The starting design is a nanobody, a single antibody domain, modelled against an RNA-binding protein from Bacteroidota. Each chain is numbered sequentially from its first residue.

Starting nanobody: QVQLQESGGGLVQAGGSLRLTCALSERNLSSYVLGWFRQPPGKEREFVASLGWSTGITHYTDSVKGRFTISRDNAENTLYLQMNSLKTEDTAVYYCAAFESFLAVALGEALYWGQGTQVTVSS

Target: MLPLLKQDVLKNSNEQTLKEAINELLKSYKLENGVNNSRLIKSWDDVTGDMISKHTEQIFIKKTTLYVKLDSPALKHELSFARSKLIKLLNKSVNRNIIEEIVFL

In silico complex, binder last:
């Protein structure tokens, strides 16, 4: 994918200004990733339904792994059989391949 | 209880279009996921498309992506399936259904099913 903002960022050609411009691009990419992570986490309610989402105590993403803490060992066990379907549904809900793995805490 | 009634099926030539409609009796659908399934002749019922009512999030089976569009009209309590570029393989009875979640859709475990509408695509 071409870096769409590259020409605008490179107009100031001294080394310090270039480093500052690169850092602003990286911050922009980190913010975009955070938004997509948040969208995936919000889709958890639609993907699992109200009953399961009400029993979700903690949910977060590190790297490409979704971590989910459930307050019910029975739900944890049941959802473990649907891990691959959950990964596909969550990623498709945001049209991006964000997570590769789910770990139930 | 939610009642679902499909309409809009019929006979169409390959390459043609049809729009299926599903009228839903329940006024508050915000917690539901709605879906279209189809049963081809002599085969099991299979997933086509789904839509989270409140969020608008959609999923499609691979064979219909780019050709079919699921949508809703909240004011009319109506679910649609726009089917373009129809193929003979799309011949089936099409069912509207309501689900608790997208996972329930993936498992085929609907809360409510419609009675179905026949779509026949001739070559």
């Amino acid at each position: 994918m071409l870096p769409l903002l590259k020409q605008d960022v490179l107009k100031n050609s001294n080394e310090q200004t270039l480093k500052e411009a690169i850092n602003e691009l990286l911050k922009s990419y980190k913010l975009e990733n955070g938004v997509n992570n948040s969208r995936l986490i919000k889709s958890w309610d639609d993907v699992t339904g109200d009953m399961i989402s009400k029993h979700t105590e903690q949910i977060f993403i590190k790297k490409t792994t979704l971590y989910v803490k459930l307050d019910s060992p029975a739900l944890k066990h049941e959802l473990s059989f649907a891990r691959s379907k959950l990964i596909k549904l969550l990623n498709k809900s945001v049209n991006r391949n964000i997570i590769e793995e789910i770990v139930f805490l | 209880q939610v009642q679902l009634q499909e309409s809009g099926g019929g006979l169409v030539q390959a390459g043609g279009s049809l729009r299926l409609t599903c009228a839903l009796s329940e006024r508050n659908l915000s917690s539901y996921v709605l879906g279209w399934f189809r049963q081809p002749p002599g085969k099991e019922r299979e997933f086509v498309a789904s839509l989270g009512w409140s969020t608008g999030i959609t999923h499609y089976t691979d064979s219909v992506k780019g050709r079919f569009t699921i949508s809703r009209d909240n004011a009319e309590n109506t679910l649609y399936l726009q089917m373009n570029s129809l193929k003979t393989e799309d011949t089936a009875v099409y069912y509207c259904a309501a689900f608790e979640s997208f996972l329930a859709v993936a498992l085929g475990e609907a809360l409510y099913w419609g009675q179905g509408t026949q779509v026949t695509v001739s070559s």

The nanobody sits on a largely helical surface using its CDR2 and CDR3 loops. In CDR2, Thr55 hydrogen-bonds to the target's Asp46, Ile57 rests against its Ser43 and Ser93, and His59 meets its Leu89, Lys92 and Ser93. In CDR3, Ser101, Phe102 and Leu103 run along the target's Asp46 to Thr48. Phe102 and Leu103 also reach the target's Leu89, and Leu107 lies against its Lys85.

Every structure and outcome here is a prediction, with no binding measurement behind it. Each new design is made from, and compared with, the best so far, called the working design.

What does G52A+S54R+S101G do to the starting nanobody?

It is expected to help greatly. In CDR2, neither Gly52 nor Ser54 had a steady contact. Now Ala52 packs against the target's Asp46, and Arg54 forms salt bridges with its Asp46 and Asp50, a natural match of opposite charges. In CDR3, Gly101 gives up serine's hydrogen bond to the target's Val47 backbone and its contact with Thr48, while neighbouring Phe102 gains a backbone hydrogen bond to Val47. The credit cannot be divided from this design alone. All three changes are carried forward as the working design.

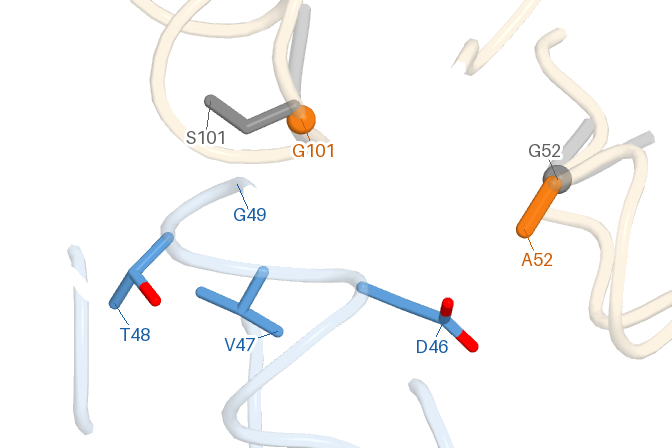
S101G and G52A beside the target's Asp46, Val47, Thr48 and Gly49, with old side chains in gray, new ones in orange and target residues in blue. Dashes in these pictures mark polar contacts in a single prediction; the text follows the consensus of the predictions, so the two can differ.

What happens with R54S alone?

This is expected to hurt badly. Serine is too short and lacks the charge to replace arginine's salt bridges with the target's Asp46 and Asp50, and the nanobody no longer settles into a reliable pose. Since only one change was undone, the working design evidently depends on Arg54, which stays.

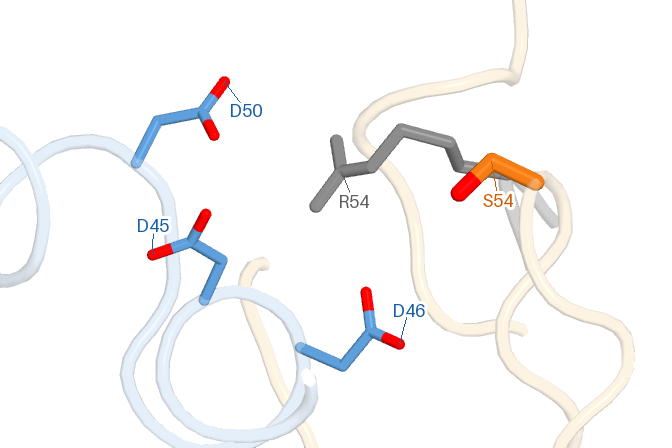
R54S near the target's Asp45, Asp46 and Asp50.

How does I57V+E100D+F102L compare?

It is expected to hurt considerably, conservative though each change is. In CDR2, Val57 loses isoleucine's contact with the target's Ser93. In CDR3, Leu102 keeps the backbone hydrogen bonds but no longer packs on the target's Asp46, and the binder's Ala52 and Thr55 lose that residue too. Asp100 gains hydrogen bonds to the backbone of the target's Asp50 and Met51, which Glu100 only grazed, but puts negative charge close to Asp50. Lost packing and repulsion may both contribute, and none of the changes is kept.

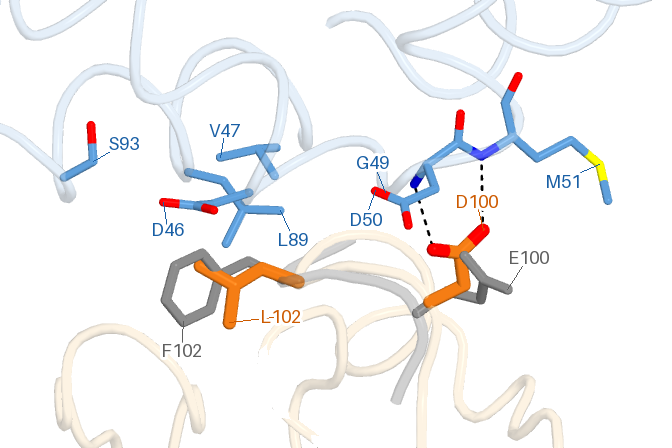
F102L and E100D with the target's Asp46, Val47, Asp50, Met51 and Leu89.

And F102L by itself?

This too is expected to hurt a great deal. The ring of Phe102 spans the target's Asp46, Val47 and Leu89; with leucine, no dependable pose emerges. Being hydrophobic is apparently not enough, and the broad, flat shape may matter. The contacts do not explain why the previous design held a pose with this same leucine.

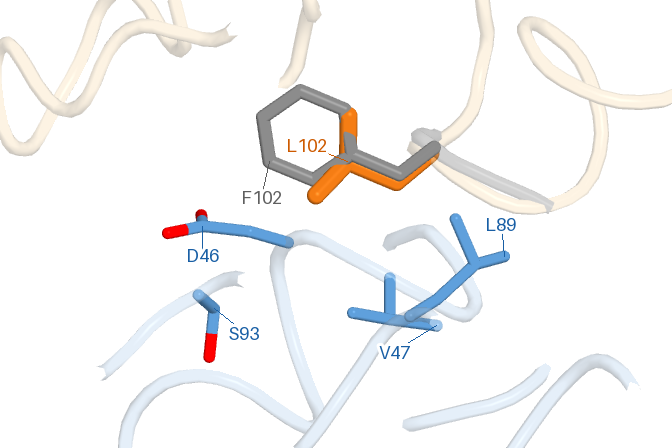
F102L among the target's Asp46, Val47, Leu89 and Ser93.

What comes of T55D+G101D+L103Y?

The combination is expected to hurt severely, and its placement on the target becomes uncertain. Thr55 hydrogen-bonded to the target's Asp46 and Gly101 lay just beside it, so both new aspartates would bring negative charge to an acidic patch. Tyrosine adds bulk and a hydroxyl where Leu103 fitted among the target's Val47, Ala82, Lys85 and Leu89. Any of these could be responsible.

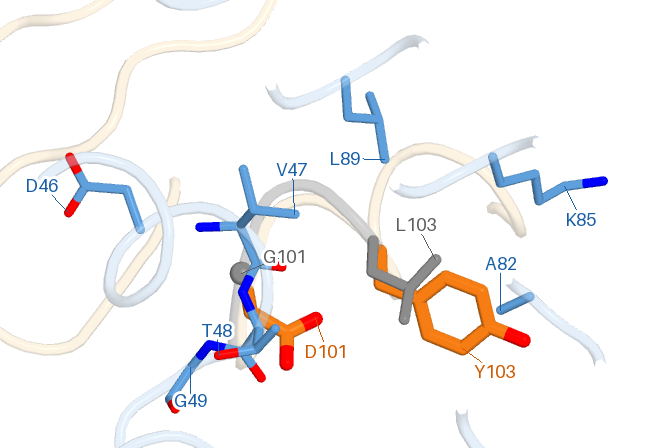
L103Y and G101D laid onto the working design's pose, near the target's Asp46, Val47, Ala82, Lys85 and Leu89.

How does L107W, further along CDR3, fare?

The change is expected to hurt substantially. Leu107 packs against the target's Lys85, whose side chain offers a hydrocarbon stretch below its charged tip. Tryptophan can stack on lysine in other settings, but here it makes no lasting contact with the target, perhaps because its rigid rings cannot fit where leucine does.

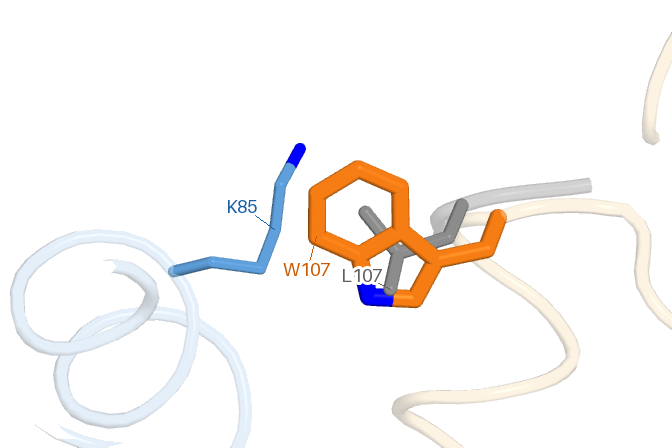
L107W next to the target's Lys85.

What is the effect of H59S in CDR2?

Expect it to hurt heavily. His59 packs against the target's Lys92 and hydrogen-bonds to its Ser93, and without it the model cannot place the nanobody with confidence. Serine can form hydrogen bonds too, but probably lacks the reach and surface to do both jobs.

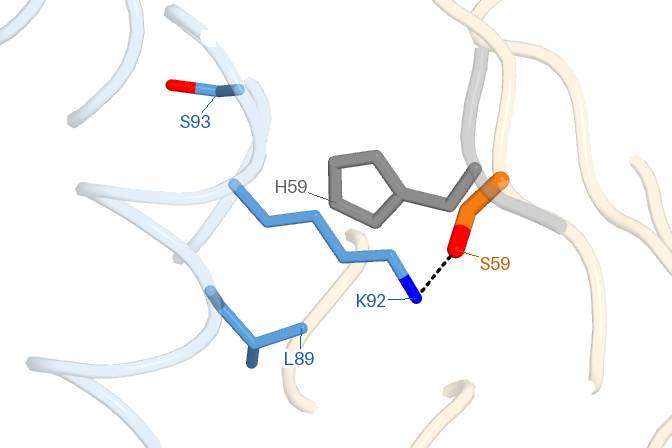
H59S facing the target's Leu89, Lys92 and Ser93.

Where does A52G+I57T+G101H lead?

Together these changes are expected to hurt sharply, leaving no trustworthy pose. Glycine removes the methyl group that Ala52 set against the target's Asp46, and threonine shortens the side chain that reached its Ser93. Histidine puts a ring where Gly101 skimmed the target's Asp46, Val47 and Gly49. Crowding there is plausible, but cannot be separated from the CDR2 losses.

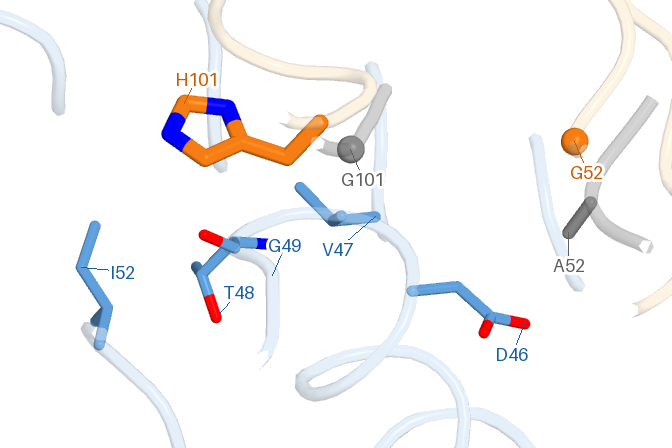
G101H and A52G near the target's Asp46, Val47, Thr48 and Gly49.

What about T55V?

It is expected to hurt a lot. Valine has nearly the shape of threonine, with a methyl in place of the hydroxyl, so it cannot hydrogen-bond to the target's Asp46. No convincing pose remains, which suggests that the hydroxyl matters more here than the bulk.

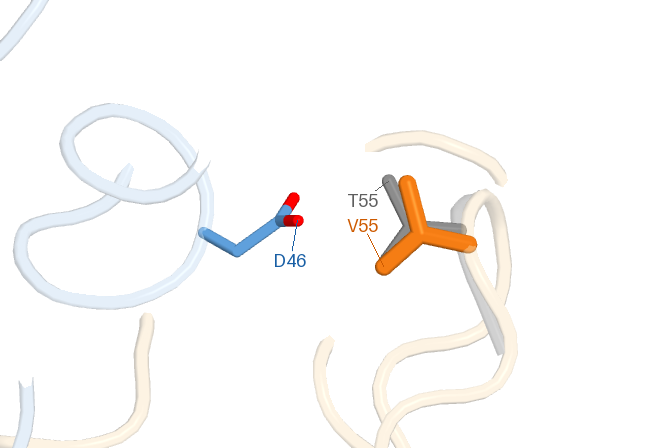
T55V beside the target's Asp46.

How does the nanobody respond to F102H?

The change is expected to hurt markedly, and the pose becomes unreliable. Histidine keeps a flat ring, but is smaller and more polar than the phenylalanine that covered the target's Val47 and Leu89. Together with the leucine result, this suggests that the position needs both a ring and a nonpolar surface.

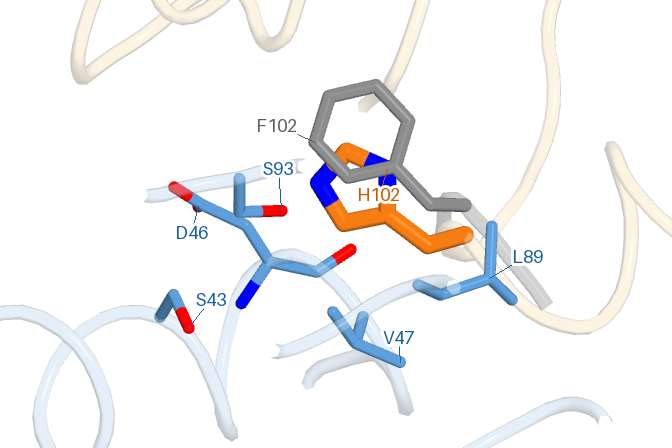
F102H laid onto the working design's pose, among the target's Ser43, Asp46, Val47, Leu89 and Ser93.

What follows from R54S+G101S+F102W?

This design is expected to hurt binding greatly, and it has no well-defined pose. It gives up Arg54's salt bridges to the target's Asp46 and Asp50, restores serine at binder position 101, and enlarges the ring that lay on the target's Val47 and Leu89. R54S was very damaging alone, so the result says little about the serine at 101 or the tryptophan.

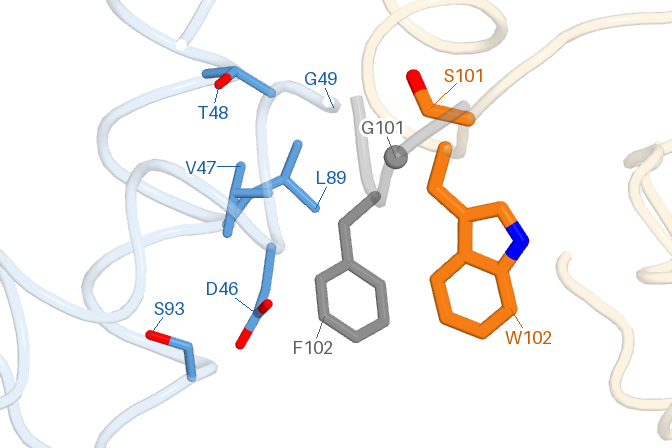
F102W and G101S with the target's Asp46, Val47, Thr48, Gly49 and Leu89.

What does S31H, in CDR1, do?

It is expected to make little difference. Ser31 only brushes the target's Asp50, whereas histidine packs against it and forms a hydrogen bond. The contacts do not explain why this brings no gain, though a bond at the edge of an interface may simply replace one to water. The working design keeps Ser31.

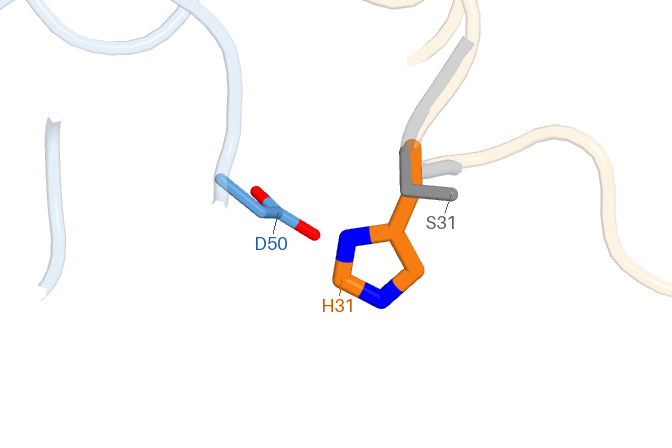
S31H beside the target's Asp50.

How does T55N+E100L+A106W turn out?

These changes are expected to hurt badly, and no secure placement is found. Asparagine replaces the hydroxyl that bonded to the target's Asp46 with a longer amide. In CDR3, Glu100 had only slight contact with the target's Gly49 to Met51, as did Ala106 with its Lys85 and Leu89. Light contact need not mean spare room, and tryptophan might crowd that helix, but no single change can be blamed.

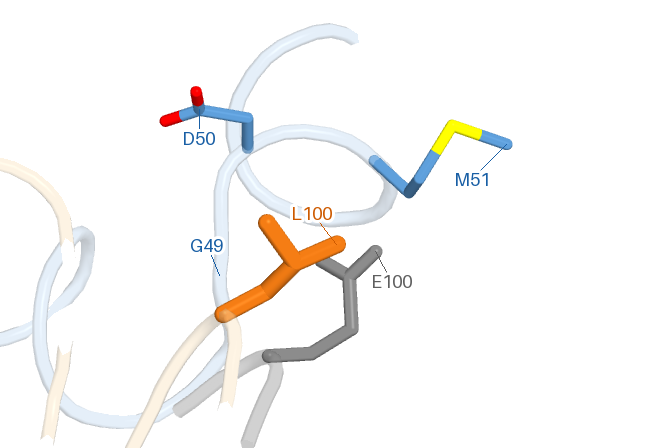
E100L near the target's Gly49, Asp50 and Met51.

What if the only change is L103S?

It is expected to hurt a great deal. Leu103 bonds through its backbone to the target's Val47 and packs among Val47, Ala82, Lys85 and Leu89. Serine could in principle keep the backbone bond, yet the pose becomes doubtful. The likely cause is that a small polar side chain leaves this hydrophobic patch unfilled.

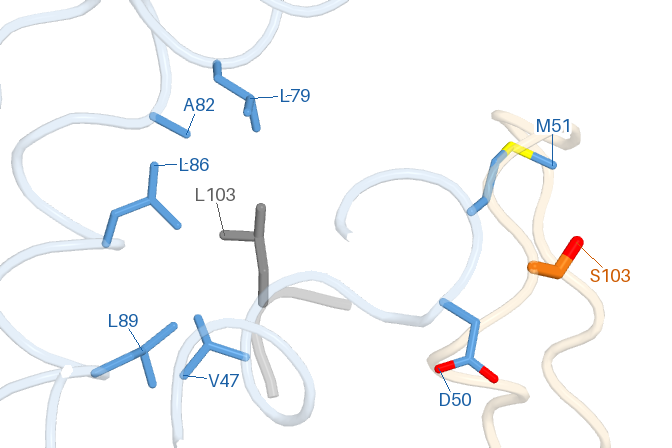
L103S laid onto the working design's pose, near the target's Val47, Leu79, Ala82, Leu86 and Leu89.

And I57N?

This is expected to hurt considerably. Ile57 rests on the target's Ser93, while asparagine leaves that contact and only grazes its Asp46. The binder's His59 also loses its hydrogen bond to Ser93, so isoleucine may help hold this stretch of CDR2 in position.

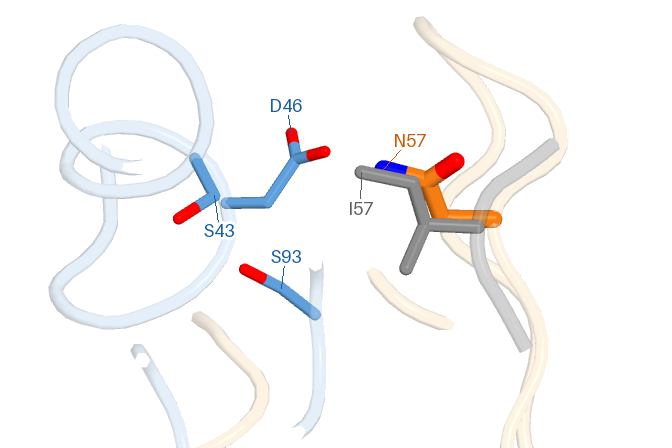
I57N with the target's Ser43, Asp46 and Ser93.

What results from T55E+H59Y+L103G?

The set is expected to hurt severely, with no credible pose left. Glutamate would face the target's Asp46 with a like charge where threonine offered a hydrogen bond. Tyrosine changes the reach of the ring that met the target's Lys92 and Ser93, and glycine removes the side chain that covered its Val47, Ala82 and Leu89. That removal echoes L103S, although the effects are not separated here.

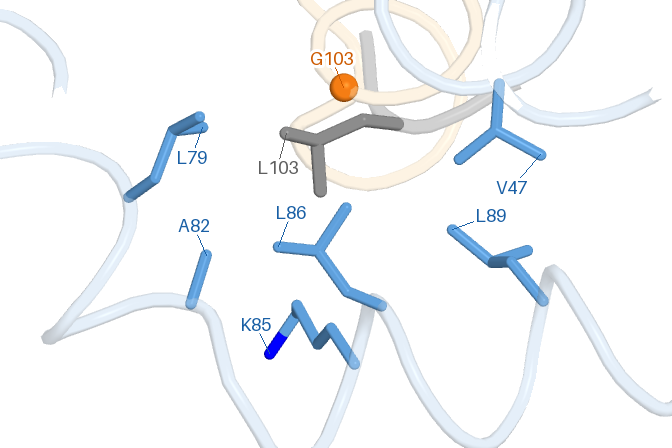
L103G laid onto the working design's pose, near the target's Val47, Ala82, Lys85, Leu86 and Leu89.

What does T55S do?

It is expected to help. Serine keeps the hydrogen bond to the target's Asp46 while dropping threonine's methyl group and its packing on that residue. The contacts alone do not explain the gain, though a less hindered hydroxyl may sit more comfortably beside the carboxylate. This fits the other designs at this position, since valine, aspartate, asparagine and glutamate all lack the hydroxyl, although only valine was tried alone. Ser55 joins the working design.

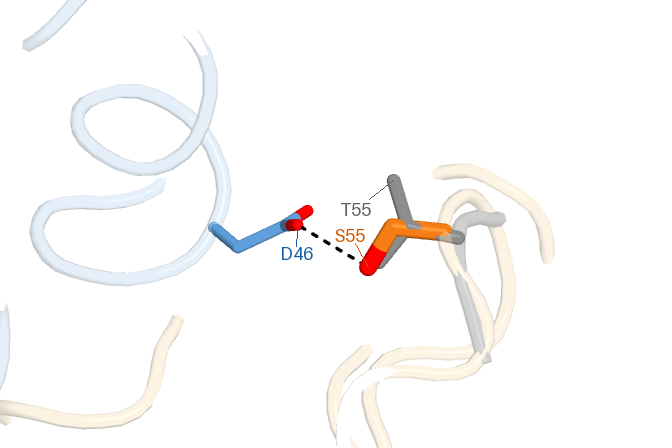
T55S beside the target's Asp46.

The best design overall is therefore G52A+S54R+T55S+S101G. It has a confidently modelled interface and is predicted to bind far better than the starting nanobody.

Final nanobody: QVQLQESGGGLVQAGGSLRLTCALSERNLSSYVLGWFRQPPGKEREFVASLAWRSGITHYTDSVKGRFTISRDNAENTLYLQMNSLKTEDTAVYYCAAFEGFLAVALGEALYWGQGTQVTVSS

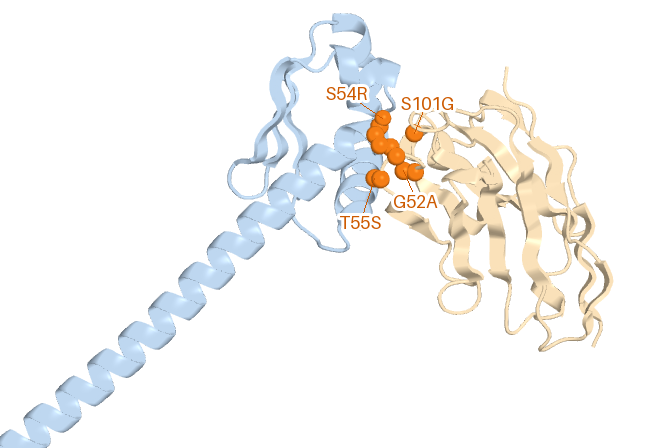
The final complex, with the target in pale blue, the binder in pale orange and side chains that differ from the start as orange spheres.

Against this target, the predictions favor a binder that serves an acidic patch and the hydrophobic patch beside it. For the target's Asp46 and Asp50, they favor arginine at binder position 54 and a small hydroxyl side chain at 55, with serine ahead of threonine. Ala52 and Gly101 accompany these, though neither was tested alone.

For the hydrophobic patch around the target's Val47, Ala82 and Leu89, they favor phenylalanine at binder position 102 and leucine at 103, with the CDR3 backbone hydrogen-bonded to the target's Asp46 and Val47. Along the helix running from the target's Lys85 to Ser93, they favor the binder's Leu107 against Lys85, Ile57 against Ser93 and His59 against Lys92 and Ser93.

The predictions argue against losing the charge at binder position 54 or the hydroxyl at 55, against smaller or more polar side chains at 57, 102 and 103, and against serine at 59 or tryptophan at 107. New acidic residues near the target's aspartates also look unfavorable, though they were tried only in combinations. An added contact, such as that of His31, need not improve predicted binding.